Biochemist: The target is a RapZ C-terminal domain-containing protein from Bacteroidota, possibly just one domain of it: MHSKDTIESKNNLVVRIFSFSYKKGIPSDESGNGGGYIFDCRSTHNPGRYEPYKQLTGLDQPVIDFLENDGEILIFLEHVFALADVHVSRYMERGFTSLMFSFGCTGGQHRSVYSAQHLAEHLHKKFGIAVILEHREQGIRQTFAAQY

The starting binder is a nanobody, numbered sequentially along its chain: EVQLVESGGGVVQPGGSLRLSCAASGFTVSKDIMYWYRQAAGIERELIASIVEDGNTGYVDSVKGRFTISRDNSENTMYLQMNSLRAEDTGLYYCAKRNGSINRDTGSLRYGLYWGQGTLVTVSS

A model of the two together, with the target as the first chain:
Amino acid sequence: MHSKDTIESKNNLVVRIFSFSYKKGIPSDESGNGGGYIFDCRSTHNPGRYEPYKQLTGLDQPVIDFLENDGEILIFLEHVFALADVHVSRYMERGFTSLMFSFGCTGGQHRSVYSAQHLAEHLHKKFGIAVILEHREQGIRQTFAAQY
Amino acid sequence: EVQLVESGGGVVQPGGSLRLSCAASGFTVSKDIMYWYRQAAGIERELIASIVEDGNTGYVDSVKGRFTISRDNSENTMYLQMNSLRAEDTGLYYCAKRNGSINRDTGSLRYGLYWGQGTLVTVSS
């Protein structure tokens, strides 16, 4: 018995997150909604300068270890997370259905992949929203289903 | 089941050579990304060499020109040829392989690593 009066939290926001190469161009917002962020990760230390990392990606443990020990990208992402949290929170409150984040670096392989992956995991864990993550240069797509 | 077994470590004089082996089972070495790491006493494990699926290799500067990573697909074994050994090369040497599955248990999606148990290399007079 119960609960015709239970108000289900209804949230149709889908966050789309991309990693890309500046050599190939910034991803388009296919939703047509516009809005969101394009982050240029090239301001942070590039593991791709060093042989053991050149053919690895930001999903590979050696690259992750390099970036986290170096620390520049962690400082960068601290600010990215602060912006993304506010934006996602407001979009959920306002009932928007689409928000896009893109991370670029020269090769689209290390820094952008790490950043995109971390943001996707962070937003899904914190807000329980649907996230579609695409690592464009690797051809990898991950879907984080909404938790309702 | 993935297994990695290192061998070939030992005691050697400076300037000497050793060849380490990493015998693999449960996967094909030519179709995977594999690594050599080393760990000196009191220091974190460091990546020293990598070999990717297409056979391309990479080395950190401290070993480049002295160490050569290779593999023998018929023996399903990866090797590290170490020449011109120095005292600072002393340490425990591990082979590792990329885990192609994304690991969700850590709260972070990433390829993990499978590790061998290590083989000790001592470079001393």

What does the site look like?

Structural biologist: It centres on target residues E51 to I64, a stretch of loop and helix. The binder's CDR1 covers target L56 and P62, while CDR2 meets E51, P52 and Q55. CDR3 engages target L59, D60 and Q61 and reaches across to helical E121 and strand residues Q142 and F144. All structures and outcomes here come from comparing computed interfaces, not from measurement. Each design is judged against the reference, the best one so far.

Biochemist: What does G58K+G107Y+R110T do, in CDR2 and CDR3?

Structural biologist: It gives a large predicted loss. The binder's glycines only graze the target, G58 at E51 and P52, G107 at E121, while R110 hydrogen-bonds to target Q61 and rests against I64. The variant cannot be placed reliably, so added bulk and the missing arginine cannot be told apart as causes.

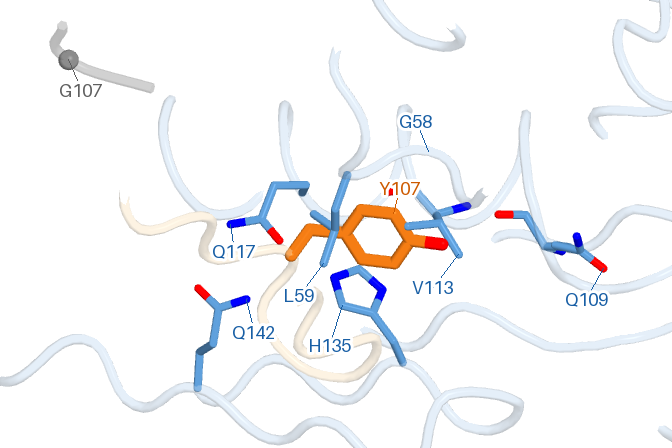
G107Y laid onto the reference pose, with the old residue gray, the new one orange and target residues, including L59, Q117 and Q142, blue. The close-ups each come from a single predicted structure, whose polar contacts are dashed; only those that persist from model to model count as bonds in the text.

Biochemist: And N56T, in CDR2?

Structural biologist: That comes out ahead in the prediction and becomes the reference. Asparagine both packs against target Q55 and hydrogen-bonds to it; threonine keeps only the packing. That bond seems dispensable, though the contacts don't explain the gain.

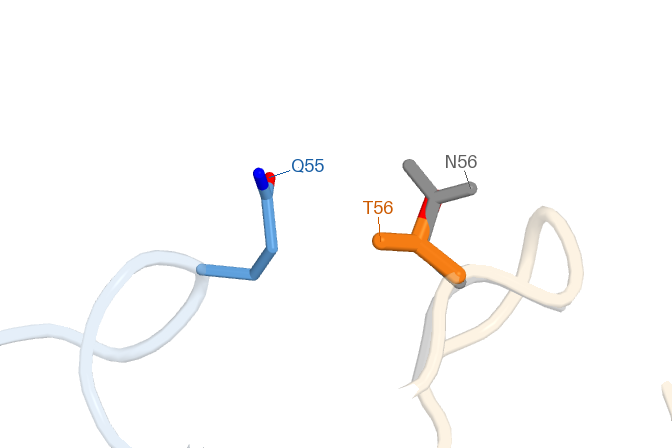
N56T beside target Q55.

Biochemist: What about Y35K+T56S+G58N, across CDR1 and CDR2?

Structural biologist: The predicted loss is large, with no dependable pose. In the reference, binder Y35 lies against target L56 and P62, and T56 against Q55. Lysine plausibly suits that nonpolar patch less than a ring does, but the two CDR2 mutations could also contribute.

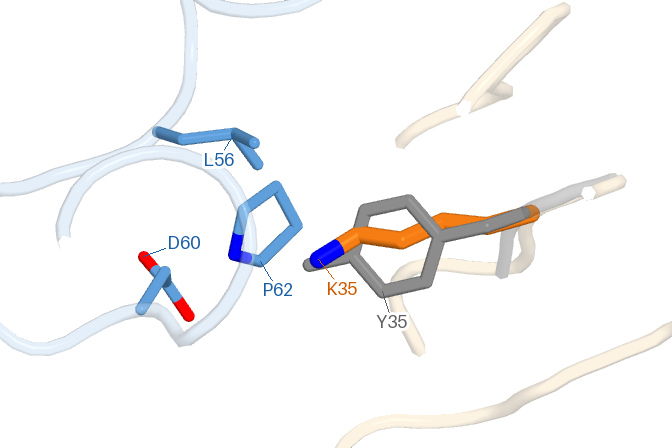
Y35K laid onto the reference pose, near target L56, D60 and P62.

Biochemist: How does G107K+R110F fare?

Structural biologist: It comes out far behind in the prediction. Binder K107 finds no lasting partner, and F110 trades arginine's contacts with target Q61 and I64 for packing against L59. The binder shifts, losing the backbone hydrogen bonds from its L109 to target E121 and from its Y111 to target L59.

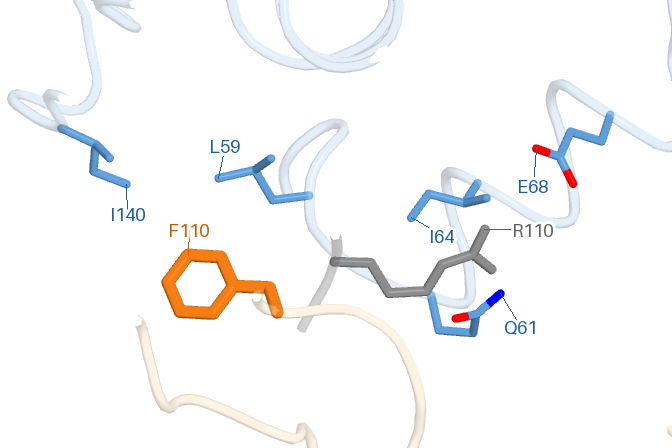
R110F with target L59, Q61 and I64.

Biochemist: What happens with Y111I alone, in CDR3?

Structural biologist: A large predicted loss. Isoleucine keeps the backbone bond and packing with target L59 and adds a backbone bond to Q61. However, tyrosine's packing against target D60 goes, and binder L109 leaves target F144. I infer that backbone bonds cannot make up for a broad, flat ring here.

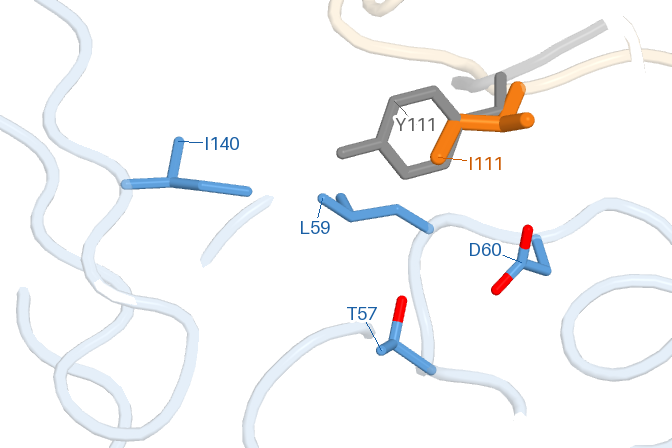
Y111I among target T57, L59, D60 and I140.

Biochemist: And R98A, earlier in that loop?

Structural biologist: It falls behind in the prediction. Alanine gives up the salt bridge to target D60 and makes no consistent contact. The pose moves, and binder L109 and R110 lose their hydrogen bonds to the target, suggesting that the charge pair helps position CDR3.

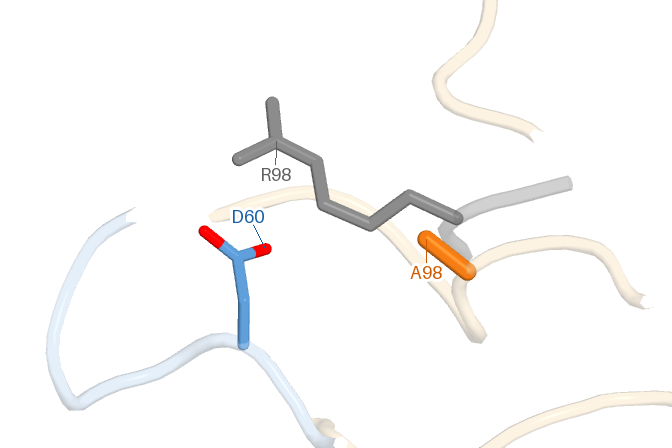
R98A beside target D60.

Biochemist: What does R110S+L113S give?

Structural biologist: A predicted loss. Both original CDR3 side chains lean on target Q61, with R110 also bonding to it and reaching I64; the short serines scarcely touch the target. New hydrogen bonds elsewhere, including binder Y35 to target D60, apparently don't compensate.

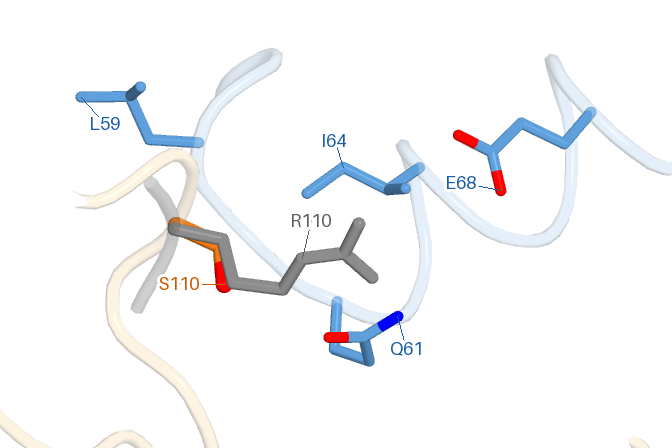
R110S near target L59, Q61 and I64.

Biochemist: How about Y35W?

Structural biologist: The prediction puts it far behind. Tryptophan still covers target L56 and P62, though binder K64 stops packing against target E51. The contacts hardly explain so large a drop; the bigger ring may simply fit this patch less well.

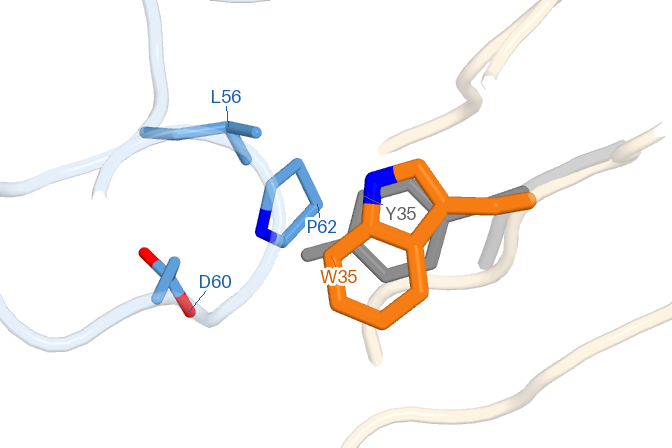
Y35W with target L56, D60 and P62.

Biochemist: And Y35W+G58R+L109F?

Structural biologist: Again a large predicted loss, this time without a trustworthy pose. All three residues grow, including binder L109, which sits against target F144 in the reference. Since Y35W is costly alone, this says little about the other two.

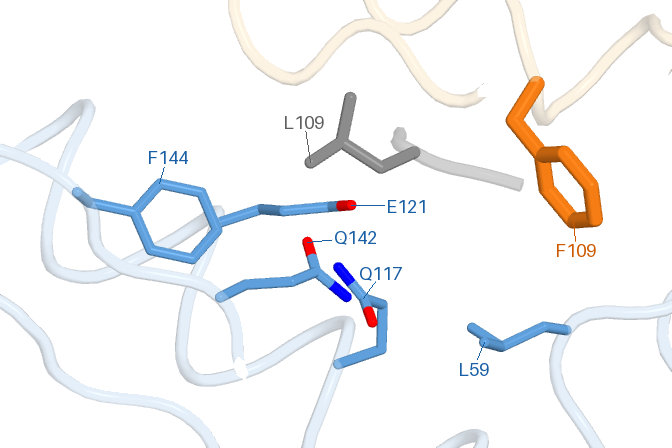
L109F laid onto the reference pose, near target E121, Q142 and F144.

Biochemist: What comes of V52Q+R110W+Y111R?

Structural biologist: This design lands far behind in the prediction. It replaces the binder's valine against target Q55, its arginine at Q61 and I64, and its ring over L59 and D60. The new placement is too uncertain to say what the replacements touch.

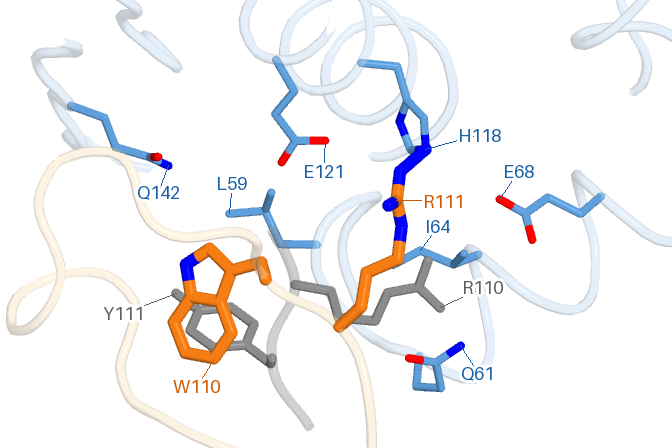
R110W+Y111R with target residues including L59, Q61, I64 and E121.

Biochemist: And Y35F+R98E+R110K?

Structural biologist: That is a predicted loss. Binder F35 retains the packing against target L56 and P62, but E98 puts a negative charge beside target D60, and K110 holds no steady contact. The binder shifts and loses CDR3 backbone bonds. Repulsion is a plausible contributor, though it isn't isolated.

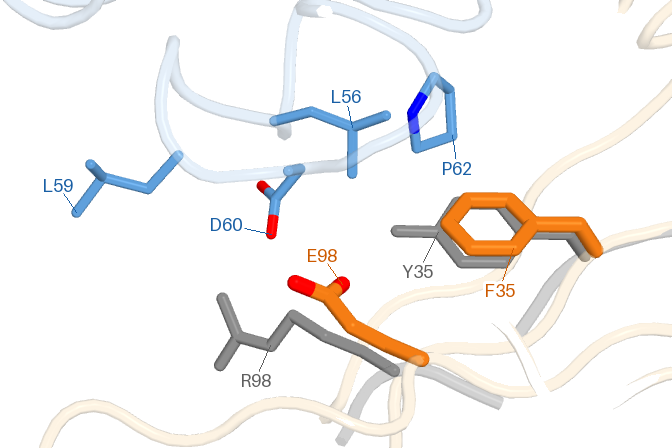
Y35F+R98E near target L56, L59, D60 and P62.

Biochemist: How does Y59H+G100K+Y111F compare?

Structural biologist: It brings a predicted gain and becomes the reference, carrying N56T along. In CDR2, H59 keeps the backbone bond to target E51, while CDR3 position 100 still has no stable partner. F111 preserves the packing over target L59 and D60 and bonds to the backbones of both L59 and Q61. Nearby, binder S108 settles against target E121, and binder L109 moves its backbone bond from E121 to Q142. No single mutation can take the credit, but the tyrosine hydroxyl at 111 looks unnecessary.

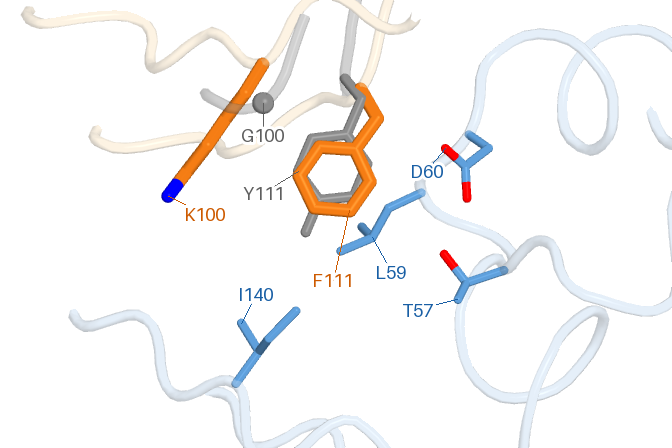
Y111F+G100K with target T57, L59, D60 and I140.

Biochemist: From there, what about I33W+S108T+R110S?

Structural biologist: It trails far behind in the prediction. In the reference, CDR1's I33 touches target L56, binder S108 hydrogen-bonds to target E121, and R110 meets target I64. With no reliable pose for the variant, crowding and lost reach are only guesses.

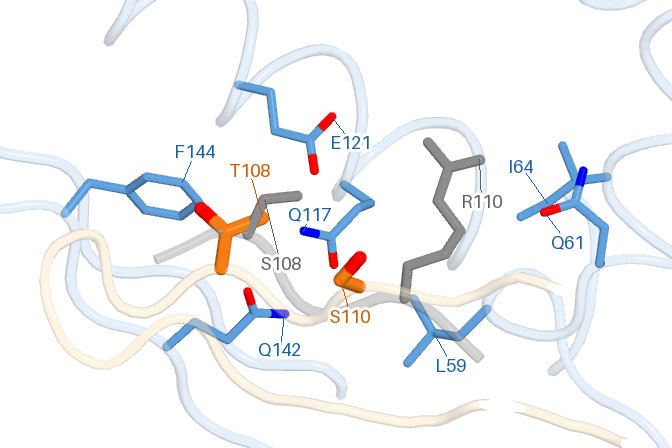
S108T+R110S with target residues including Q61, I64, E121 and F144.

Biochemist: And S50M+S108R+L109M?

Structural biologist: A large predicted loss, with a shifted pose. In CDR2, M50 gains contact with target L56 but lacks the hydroxyl that bonds to P52's backbone. R108 merely brushes target E121 despite their opposite charges, and M109 gives up leucine's hold on target I140 and Q142. Longer side chains seem to disturb a close fit.

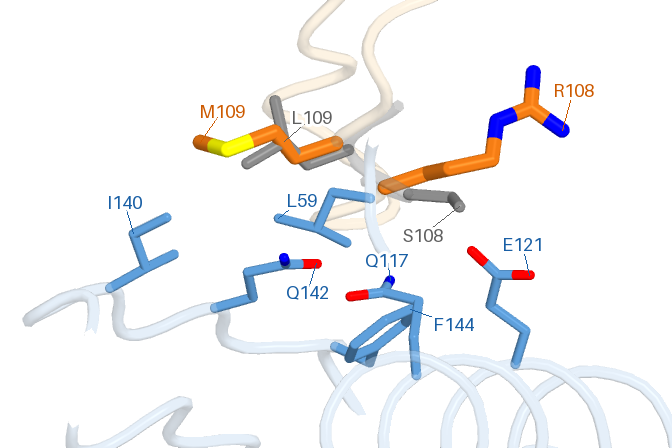
L109M+S108R near target E121, I140, Q142 and F144.

Biochemist: What does R98N do?

Structural biologist: It comes out behind in the prediction. The salt bridge to target D60 becomes a hydrogen bond from a neutral side chain. Together with alanine and glutamate, this suggests that the aspartate prefers a long, positively charged partner.

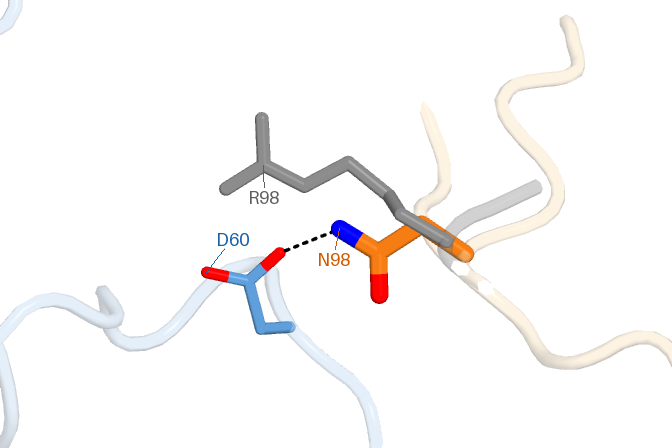
R98N beside target D60.

Biochemist: And T56N+S101Q?

Structural biologist: That yields a large predicted gain and becomes the reference. The restored asparagine packs against target Q55 as threonine does, and CDR3 position 101 has no persistent target contact before or after. The contacts don't explain the result. The earlier gain from N56T makes S101Q a tempting explanation, but the background has changed and S101Q never appears alone.

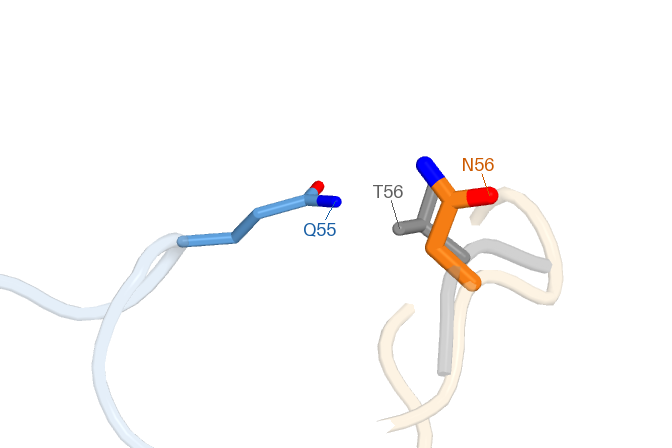
T56N beside target Q55.

Biochemist: Which design is best overall?

Structural biologist: That one, with a confidently modelled interface and a large predicted gain over the start. Position 56 is back to asparagine, leaving Y59H+G100K+S101Q+Y111F: EVQLVESGGGVVQPGGSLRLSCAASGFTVSKDIMYWYRQAAGIERELIASIVEDGNTGHVDSVKGRFTISRDNSENTMYLQMNSLRAEDTGLYYCAKRNKQINRDTGSLRFGLYWGQGTLVTVSS

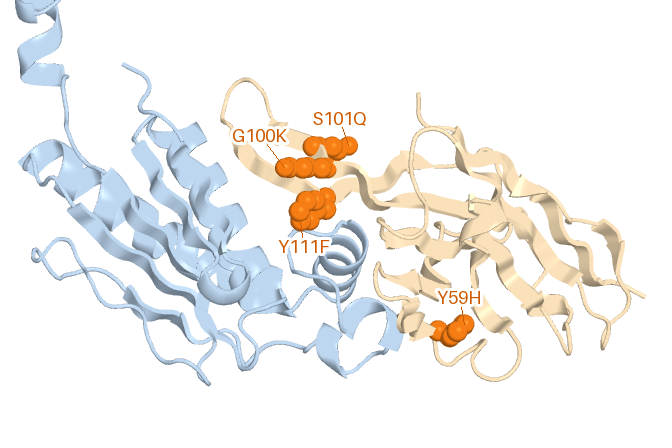
The whole final complex, with the target pale blue, the binder pale orange and side chains that differ from the start as orange spheres.

Biochemist: So what does this target want from a binder?

Structural biologist: The predictions favor arginine at binder position 98 to pair with target D60, tyrosine at 35 over target L56 and P62, and an aromatic ring at 111 against target L59 and D60, supported by backbone hydrogen bonds. Single mutations back those three preferences.

Less directly, they favor keeping the binder's small hydroxyl-bearing S50 and S108 for target P52's backbone and E121, its nonpolar L109 against target I140 and Q142, and its R110 and L113 around target Q61. Framework L47, against target P52 and Y53, and K64, paired with target E51, persist but are untested. The four retained mutations are best kept together, since their separate effects are unknown.

The predictions argue against removing or reversing the charge at 98, tryptophan at 35 and isoleucine at 111. Every design replacing binder G58, G107 or R110 also falls behind, though always alongside other mutations.